# Substitutions in a minibinder against CarC

The target is CarC, a subunit of the caffeyl-CoA reductase-Etf complex from Betaproteobacteria.

Target sequence: MGVLDIFRSSVGAAAIGIGQRALDESVARITTRQLYGKAMSEMDAVRHRIAEMVVQLEGARLLVHRAAWKRDVLKARITLEASMAKMQGTEAAFQVVDAAVQLWGGQGITCGSVVERLYRDVRPMRIYEGASEVHKTIIGRQILRSGV

Starting binder: SLFEILLKAGKKLDLGGLTLYMEDRKDENGEPVIVLTFKDADGKTVEAVFNDEDETPLYVKAEDDVTQVMVLDEASNKIDEWYEEQQ

In silico complex, binder last:
């Protein structure tokens, strides 16, 4: 049913928005926070973590855009694409928010951090378990196309 | 379609902890649109707005991204379950 496809891709897009907020807050923190007289942004481990977060969000964003493009331009059913966008969008959001919390670490306990609130917000989504099983089934069936 | 099901149900569907209702509205330019409103048990809402004539999705409106994720994810699961029960 086409309405579910739209809801699912819309969930993916909103989840990416949550992840993007966490990334933006992380970039702001690491460029202004000092450790031993140096900005956190000067540490390679921090730079690598930011890069991983960016790649995850960009990959998920492309899946959302692909679903929207196929629906709007090709006028096609997007059952496969919507499930991929929802599944990866929510996974990327959780991974990015989790990484942001790691960057705040114990050194961030003096802040009422936005990223800790974002983590509490995404955790109930059950991104890692159960919540994705429907989409794994949909994706698998669409790819294998049992019966001809 | 979901719209036909809602019309037959009197533009309201109770999905157990989630209420879905449909209404005709006019947008800021006076153009007719169809609005699906989802309300969860906590009173949080998401509106999905569609073109009146061809049911093309126009946009989704929610308080914030978290509400959009939580309410629409629940809605899609509930509607999917409802379809399976109708067989």
């Amino acid at each position: 049913m086409g309405v579910l496809d739209i809801f699912r891709s819309s969930v993916g897009a909103a989840a990416i928005g949550i992840g993007q907020r966490a990334l933006d807050e992380s970039v702001a923190r690491i460029t202004t926070r000092q450790l031993y007289g140096k900005a956190m942004s000067e540490m390679d481990a921090v730079r690598h973590r930011i890069a991983e977060m960016v790649v995850q969000l960009e990959g998920a964003r492309l899946l959302v855009h692909r679903a929207a493009w196929k629906r709007d331009v090709l006028k096609a059913r997007i059952t496969l694409e919507a499930s991929m966008a929802k599944m990866q969008g929510t996974e990327a959001a959780f991974q990015v928010v989790d990484a942001a919390v790691q960057l705040w670490g114990g050194q961030g306990i003096t802040c009422g951090s936005v990223v800790e609130r974002l983590y509490r917000d995404v955790r109930p989504m059950r991104i890692y378990e159960g919540a994705s099983e429907v989409h794994k089934t949909i994706i698998g069936r669409q790819i294998l196309r049992s019966g001809v | 379609s979901l719209f036909e099901i809602l019309l037959k149900a009197g533009k309201k569907l109770d999905l157990g902890g989630l209420t879905l209702y449909m209404e005709d509205r006019k947008d800021e330019n006076g153009e007719p649109v169809i609005v699906l409103t989802f309300k969860d048990a906590d009173g949080k809402t998401v509106e999905a707005v569609f073109n009146d004539e061809d049911e093309t999705p126009l946009y989704v409106k929610a308080e914030d991204d978290v509400t959009q994720v939580m309410v629409l994810d629940e809605a899609s699961n509930k509607i999917d379950e409802w379809y399976e029960e109708q067989q």

Every structure and binding verdict here is computed, not measured.

## L2M + F50L + V60L + D65R

Binder L2 contacts target V3, F50 and V60 graze target F7 and S10 respectively, and helical D65 lies against target A14 and I18. The predicted binding call against the baseline, the best design so far, is a large loss. No reliable pose emerges. Arginine may be too long beside A14, though any of the four could be responsible.

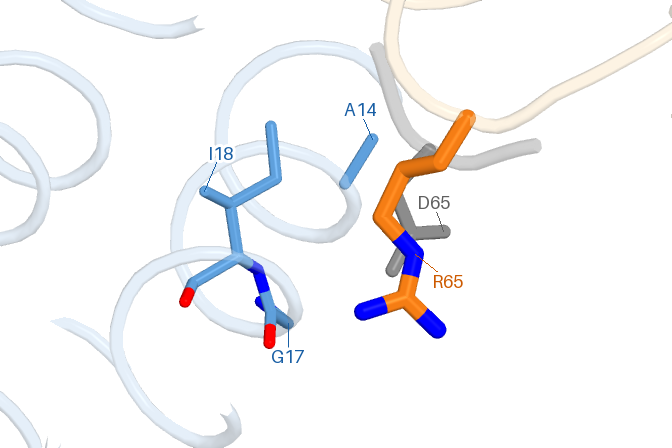
D65R beside target A14, G17 and I18, with the old side chain gray, the new one orange and target residues blue. Dashes in these pictures mark polar contacts in a single prediction; only those that persist from model to model count as bonds in the text.

## F50N + P57Q + Q68M + I79P

Binder F50 grazes target F7, loop residue P57 meets target I6 and R71, Q68 hydrogen-bonds to the target's S10 backbone, and I79 contacts target L4. On this prediction, binding would be much weaker. The placement is uncertain, and proline probably disrupts the binder's second helix, which supplies most contacts.

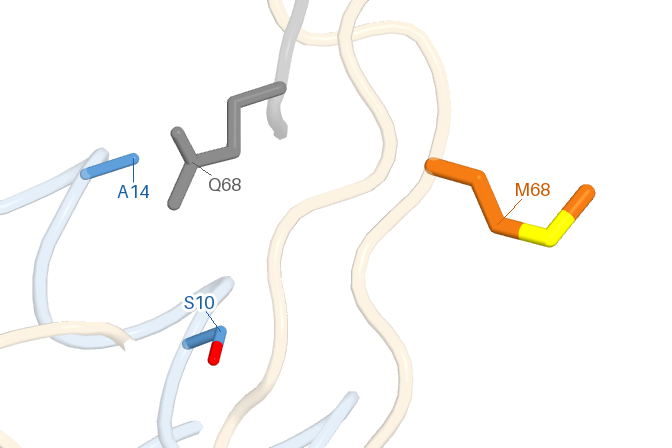
Q68M, overlaid on the baseline pose, near target S10 and A14.

## F3M + D65I + V66Q + L72V

Binder F3 touches target V3 and L72 touches target F7, while D65 and V66 share target I18. With these substitutions included, the binder is expected to underperform the baseline badly. It finds no settled position, perhaps because V66Q and L72V weaken hydrophobic packing.

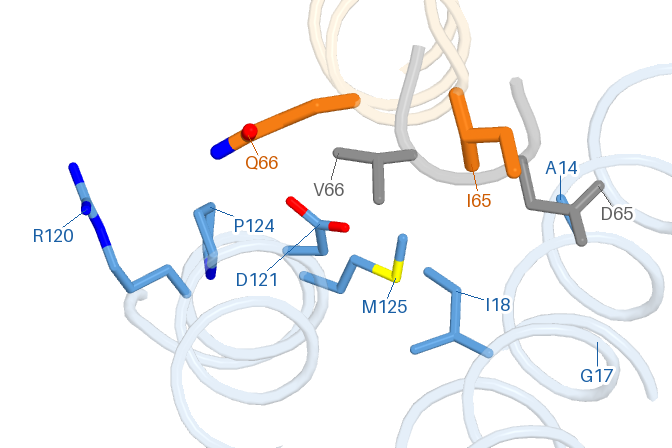
D65I and V66Q near target A14, I18 and D121.

## G10D + Q68E + L72I + I79V

Binder loop residue G10 has no lasting contact, while Q68, L72 and I79 meet target S10, F7 and L4 respectively. Predicted binding comes out far weaker, with no dependable pose. Glutamate cannot donate a hydrogen bond as glutamine can, and valine may fall short of L4.

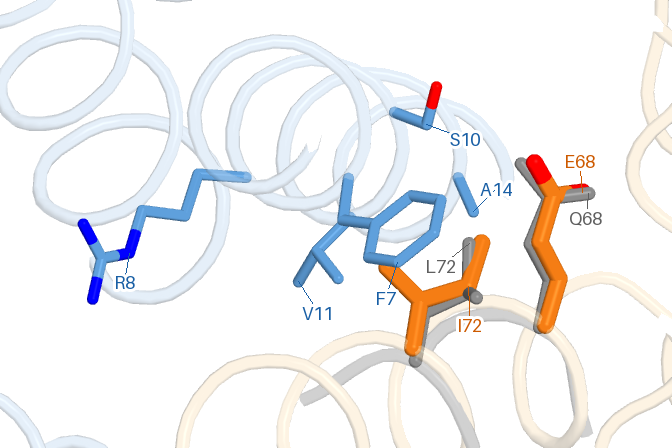
L72I and Q68E, overlaid on the baseline pose, near target F7, S10 and A14.

## F38N + V66F + Q68N + D80N

Binder strand residue F38 rests on target F7, V66 on target I18 and D121, and Q68 on target A14, while D80 pairs with target R8. The substitutions severely compromise predicted affinity. No convincing complex forms, possibly because F7 loses a nonpolar partner and R8 loses its salt bridge.

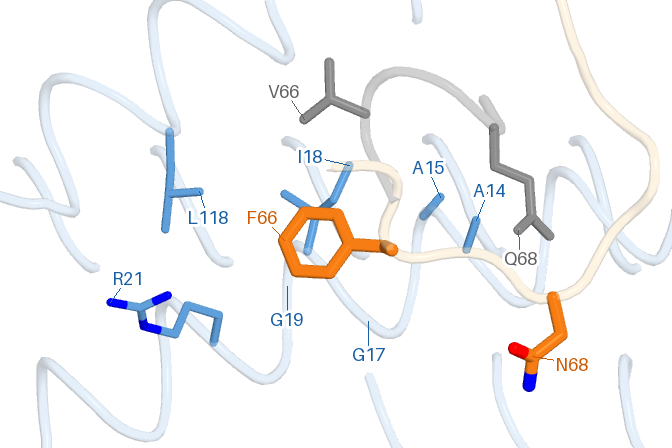
V66F and Q68N, overlaid on the baseline pose, near target A14 and I18.

## Q68L + V69I + S76K + I79L

Binder Q68 meets target S10 and A14, and V69 nestles among target V11, A14, A15 and M125. S76 skims target L4, F7 and R8, and I79 contacts L4. What follows for modelled binding is heavy impairment, without a trustworthy pose. Isoleucine may overfill the space at 69, and lysine may be repelled by R8.

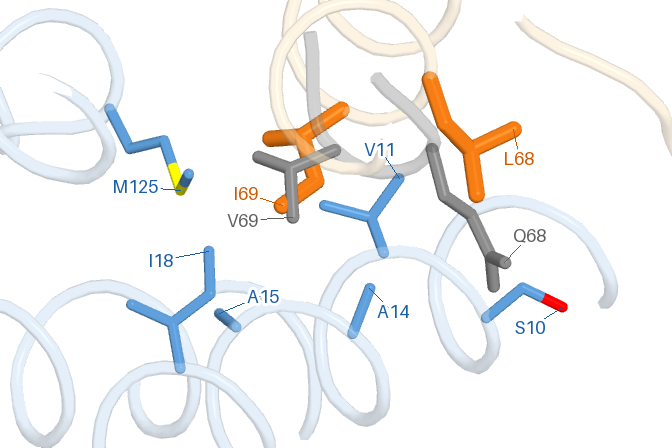
V69I and Q68L near target V11, A14, A15 and M125.

## D65E + Q68E + S76F + I79V

Binder D65 and Q68 share target A14, while S76 and I79 lie by target L4. The predicted call is a large loss. The pose is unresolved, so crowding by phenylalanine at 76 is only one possible cause.

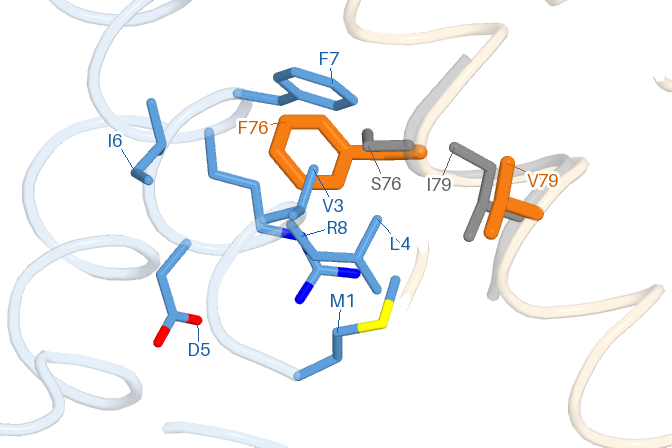
S76F and I79V, overlaid on the baseline pose, near target L4, F7 and R8.

## Q68L + D73N + S76L + Y83E

Binder Q68 bonds to the target's S10 backbone, D73 forms a salt bridge with target K86, S76 skims target L4, F7 and R8, and Y83 contacts target M1. On this prediction, binding would be stronger, and this design becomes the baseline.

L68 now lies against target S10, V11 and A14, and L76 presses on L4, F7 and R8. N73 holds K86 by a hydrogen bond, while E83 only brushes L4. Binder V60 also gains target F7. The leucines plausibly bury more nonpolar surface, although no substitution is tested alone.

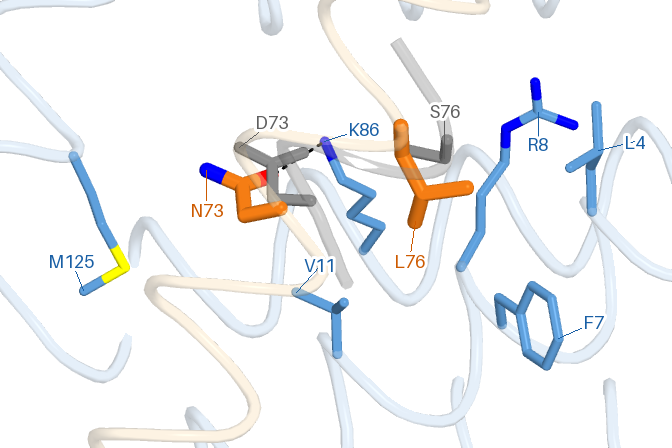
S76L and D73N near target L4, F7, R8 and K86.

## L20I + F38L + V60I + V66A

Binder L20 has no lasting contact, strand residues F38 and V60 meet target F7, and V66 touches target I18 and D121. With these substitutions, the binder is expected to outbind the baseline, which it replaces.

L38 and I60 keep F7, A66 keeps only D121, and I20 stays off the target. Binder V69 trades target I18 for V11, while M70 and N77 lose target P124 and A131. A better fit around F7 is possible, but the contacts do not clearly explain the gain.

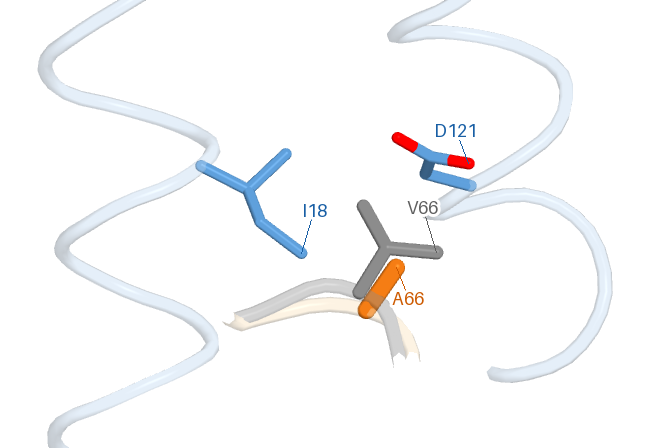
V66A near target I18 and D121.

## A66V + L68K + M70I + E83Y

Binder A66 touches target D121, L68 target S10 and A14, and E83 target M1, while M70 has no lasting partner. Predicted binding comes out about equal, so the baseline stands. V66 regains I18, K68 keeps only A14, and I70 and Y83 make no stable contact. These positions seem to allow some latitude, or their effects cancel.

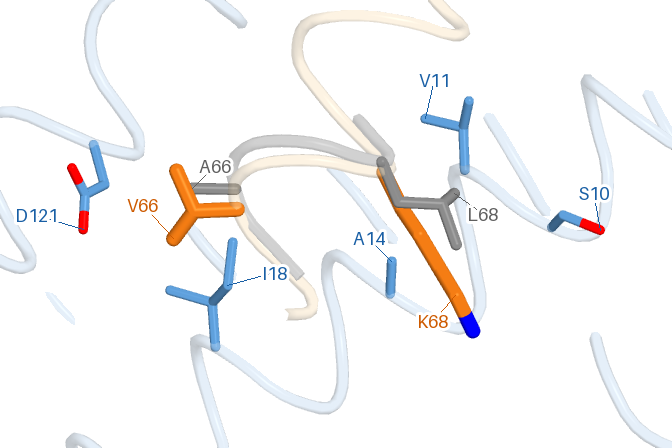
A66V and L68K near target S10, A14, I18 and D121.

## I5V + L72F

Binder I5, in the first helix, touches target M1, and L72 sits on target F7 and V11. The pair sharply compromises predicted affinity. V5 lets go of M1. F72 adds target S10, but binder I60 loses F7 and L76 loses target K86. The ring may be displacing its neighbors, although I5V could also contribute.

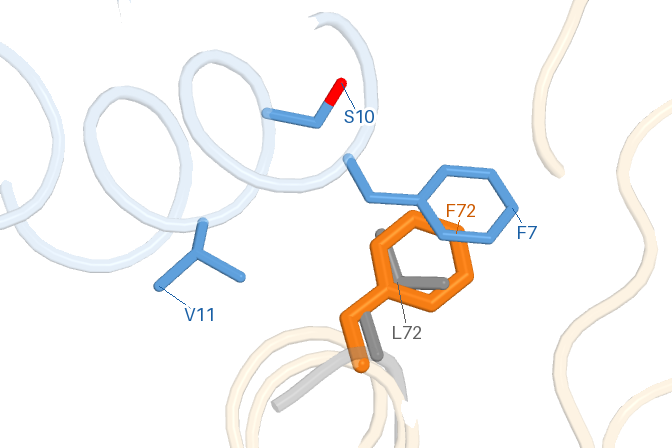
L72F near target F7, S10 and V11.

## F3V + E55Q + A66K + L76Y

Binder F3 grazes target V3, loop residue E55 contacts it, A66 meets target D121, and L76 spans target L4, F7, R8 and K86. What follows for modelled binding is severe impairment, with no credible pose. Tyrosine may be too bulky for leucine's space.

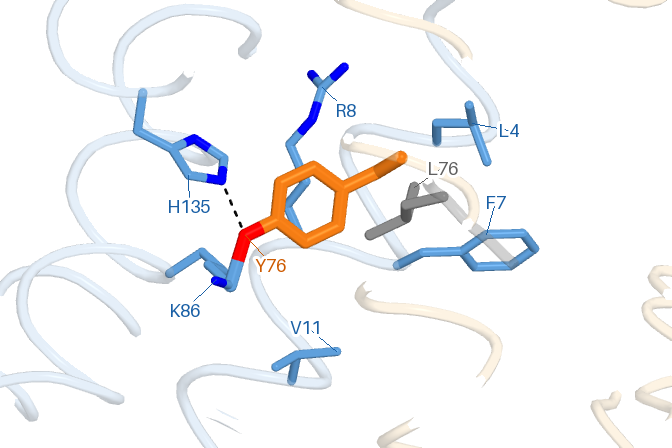
L76Y near target L4, F7, R8 and K86.

## L15F + D65E + L72I + E83Y

Binder L15 has no lasting contact, D65 meets target A14 and I18, L72 target F7 and V11, and E83 target M1. The predicted call is essentially no change, and the baseline stays. E65 adds target G17 and a hydrogen bond to the I18 backbone. I72 keeps both partners, Y83 skims M1, and F15 stays clear. Similar side chains appear tolerable at 65 and 72 in this combination.

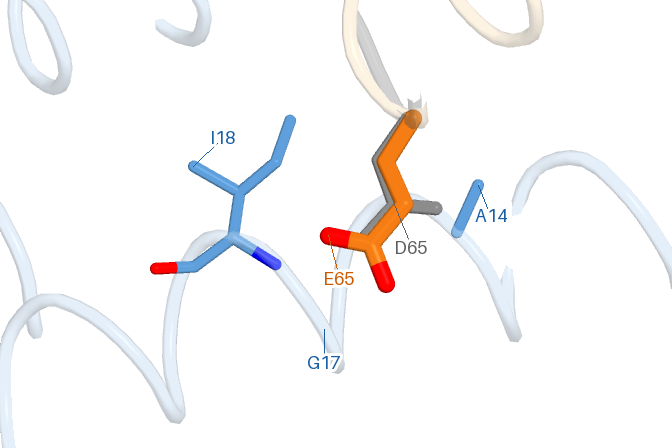
D65E near target A14, G17 and I18.

## I60A + D65E

Binder I60 rests on target F7, and D65 on target A14 and I18. On this prediction, binding would be far weaker, with the pose in doubt. Since the previous design tolerates D65E, suspicion falls on I60A, which removes nonpolar bulk beside F7.

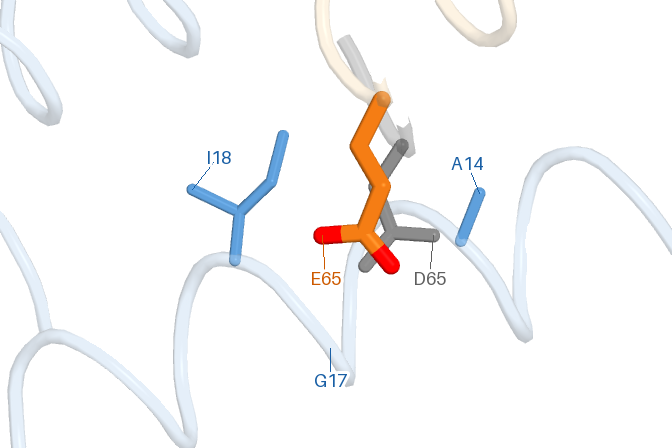
D65E alongside target A14, G17 and I18.

## D52K + W82Y

Neither binder residue, D52 in a loop or W82 in the second helix, holds a lasting target contact. With both substitutions, the binder is expected to outbind the baseline and takes its place. K52 and Y82 also stay off the target, while target V3 swaps binder E55 for F3. The contacts leave the gain unexplained, though charge or the binder's own packing might contribute.

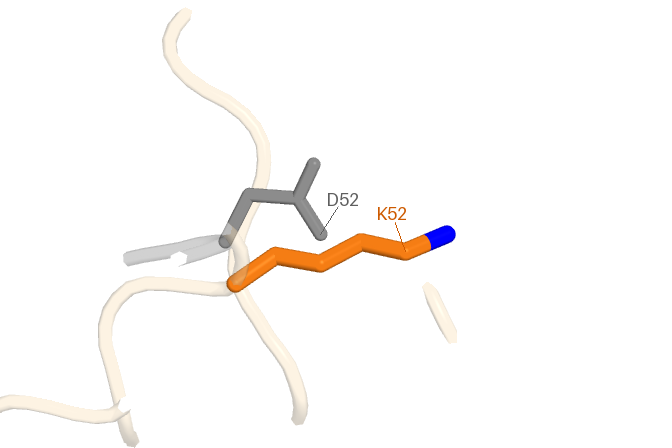
D52K, with no target residue close enough to draw.

## L38F + D65E + N73D + L76F

Binder L38 touches target F7, D65 meets target A14 and I18, N73 bonds to target K86, and L76 spans target L4, F7, R8 and K86. Predicted binding comes out far weaker, without a settled pose. F38, E65 and D73 all occur in earlier well-placed designs, making another aromatic at 76 the likeliest cause.

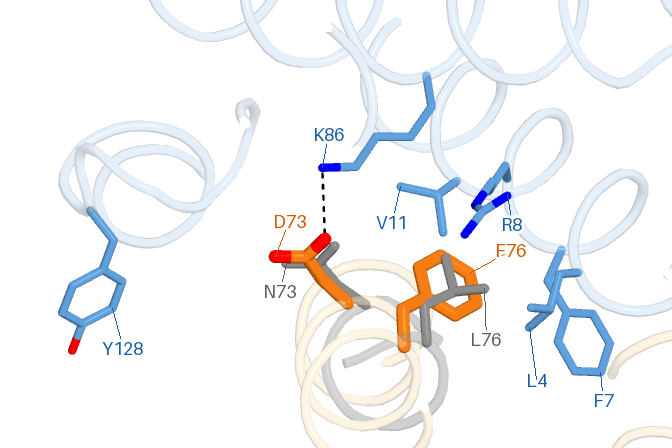
L76F and N73D near target L4, F7, R8 and K86.

## L2I + D65F + A66E + L72F

Binder L2 grazes target V3 and F7, D65 meets target A14 and I18, A66 target D121, and L72 target F7 and V11. The substitutions greatly compromise predicted affinity, and no reliable complex appears. Glutamate may repel D121, and F72 may again crowd F7.

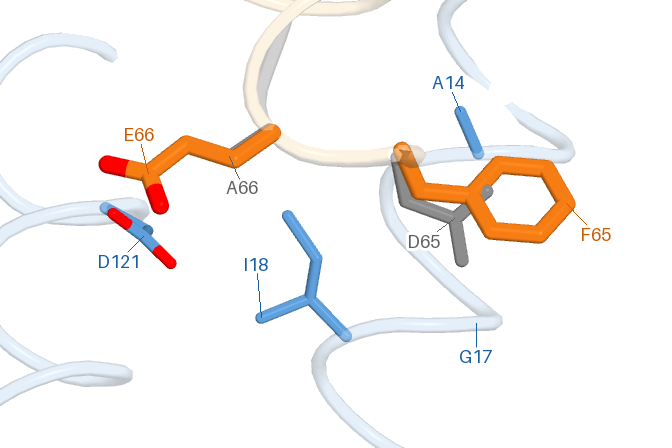
D65F and A66E, overlaid on the baseline pose, near target A14, I18 and D121.

## E55Q + I60L + L72K + I79L

Binder E55 brushes target M1, I60 and L72 flank target F7, and I79 contacts target L4. What follows for modelled binding is major impairment, with uncertain placement. Lysine at 72 would probably bury a charge against a hydrophobic patch.

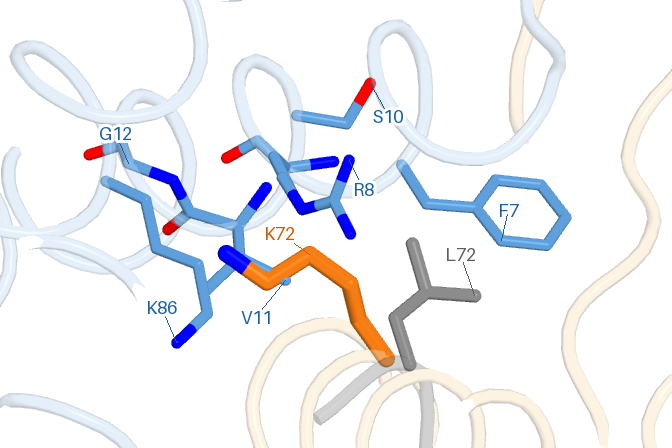
L72K, overlaid on the baseline pose, near target F7 and V11.

## A48V + I60V + D65H + A66E

Binder A48 grazes target F7, I60 rests on it, D65 meets target A14 and I18, and A66 touches target D121. The predicted call is a large loss, with no dependable pose. Glutamate facing D121 is again a suspect, though not isolated.

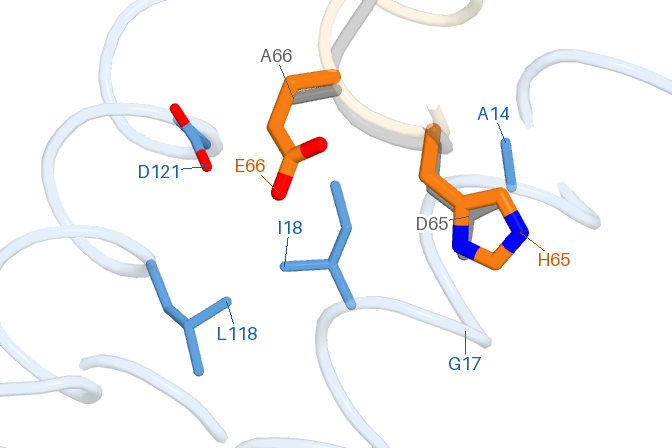
D65H and A66E near target A14, I18 and D121.

## What this target favors

The best design carries L20I + F38L + D52K + V60I + V66A + Q68L + D73N + S76L + W82Y + Y83E. It has a confidently modelled interface and is predicted to bind far better than the starting binder.

Final binder: SLFEILLKAGKKLDLGGLTIYMEDRKDENGEPVIVLTLKDADGKTVEAVFNKEDETPLYIKAEDDATLVMVLNEALNKIDEYEEEQQ

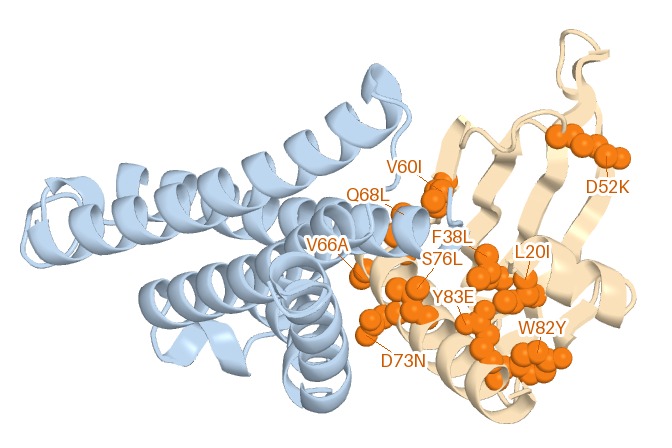
The final complex, with the target pale blue, the binder pale orange and side chains that differ from the start as orange spheres.

The predictions favor medium-sized aliphatic side chains against the target's L4, F7, V11 and A14. Binder L68, V69, L72, L76 and I79 line this surface from the second helix, while L38 and I60 meet F7 from the strands. They also favor a hydrogen-bonding residue at binder 73 for target K86, aspartate or glutamate at 65, and alanine or valine at 66.

They disfavor aromatics or lysine at binder 72 and 76, long or charged residues at 66, and alanine at 60. Every design replacing V69 or I79 also fares much worse in prediction. Because the substitutions all come in groups, these preferences remain inferences.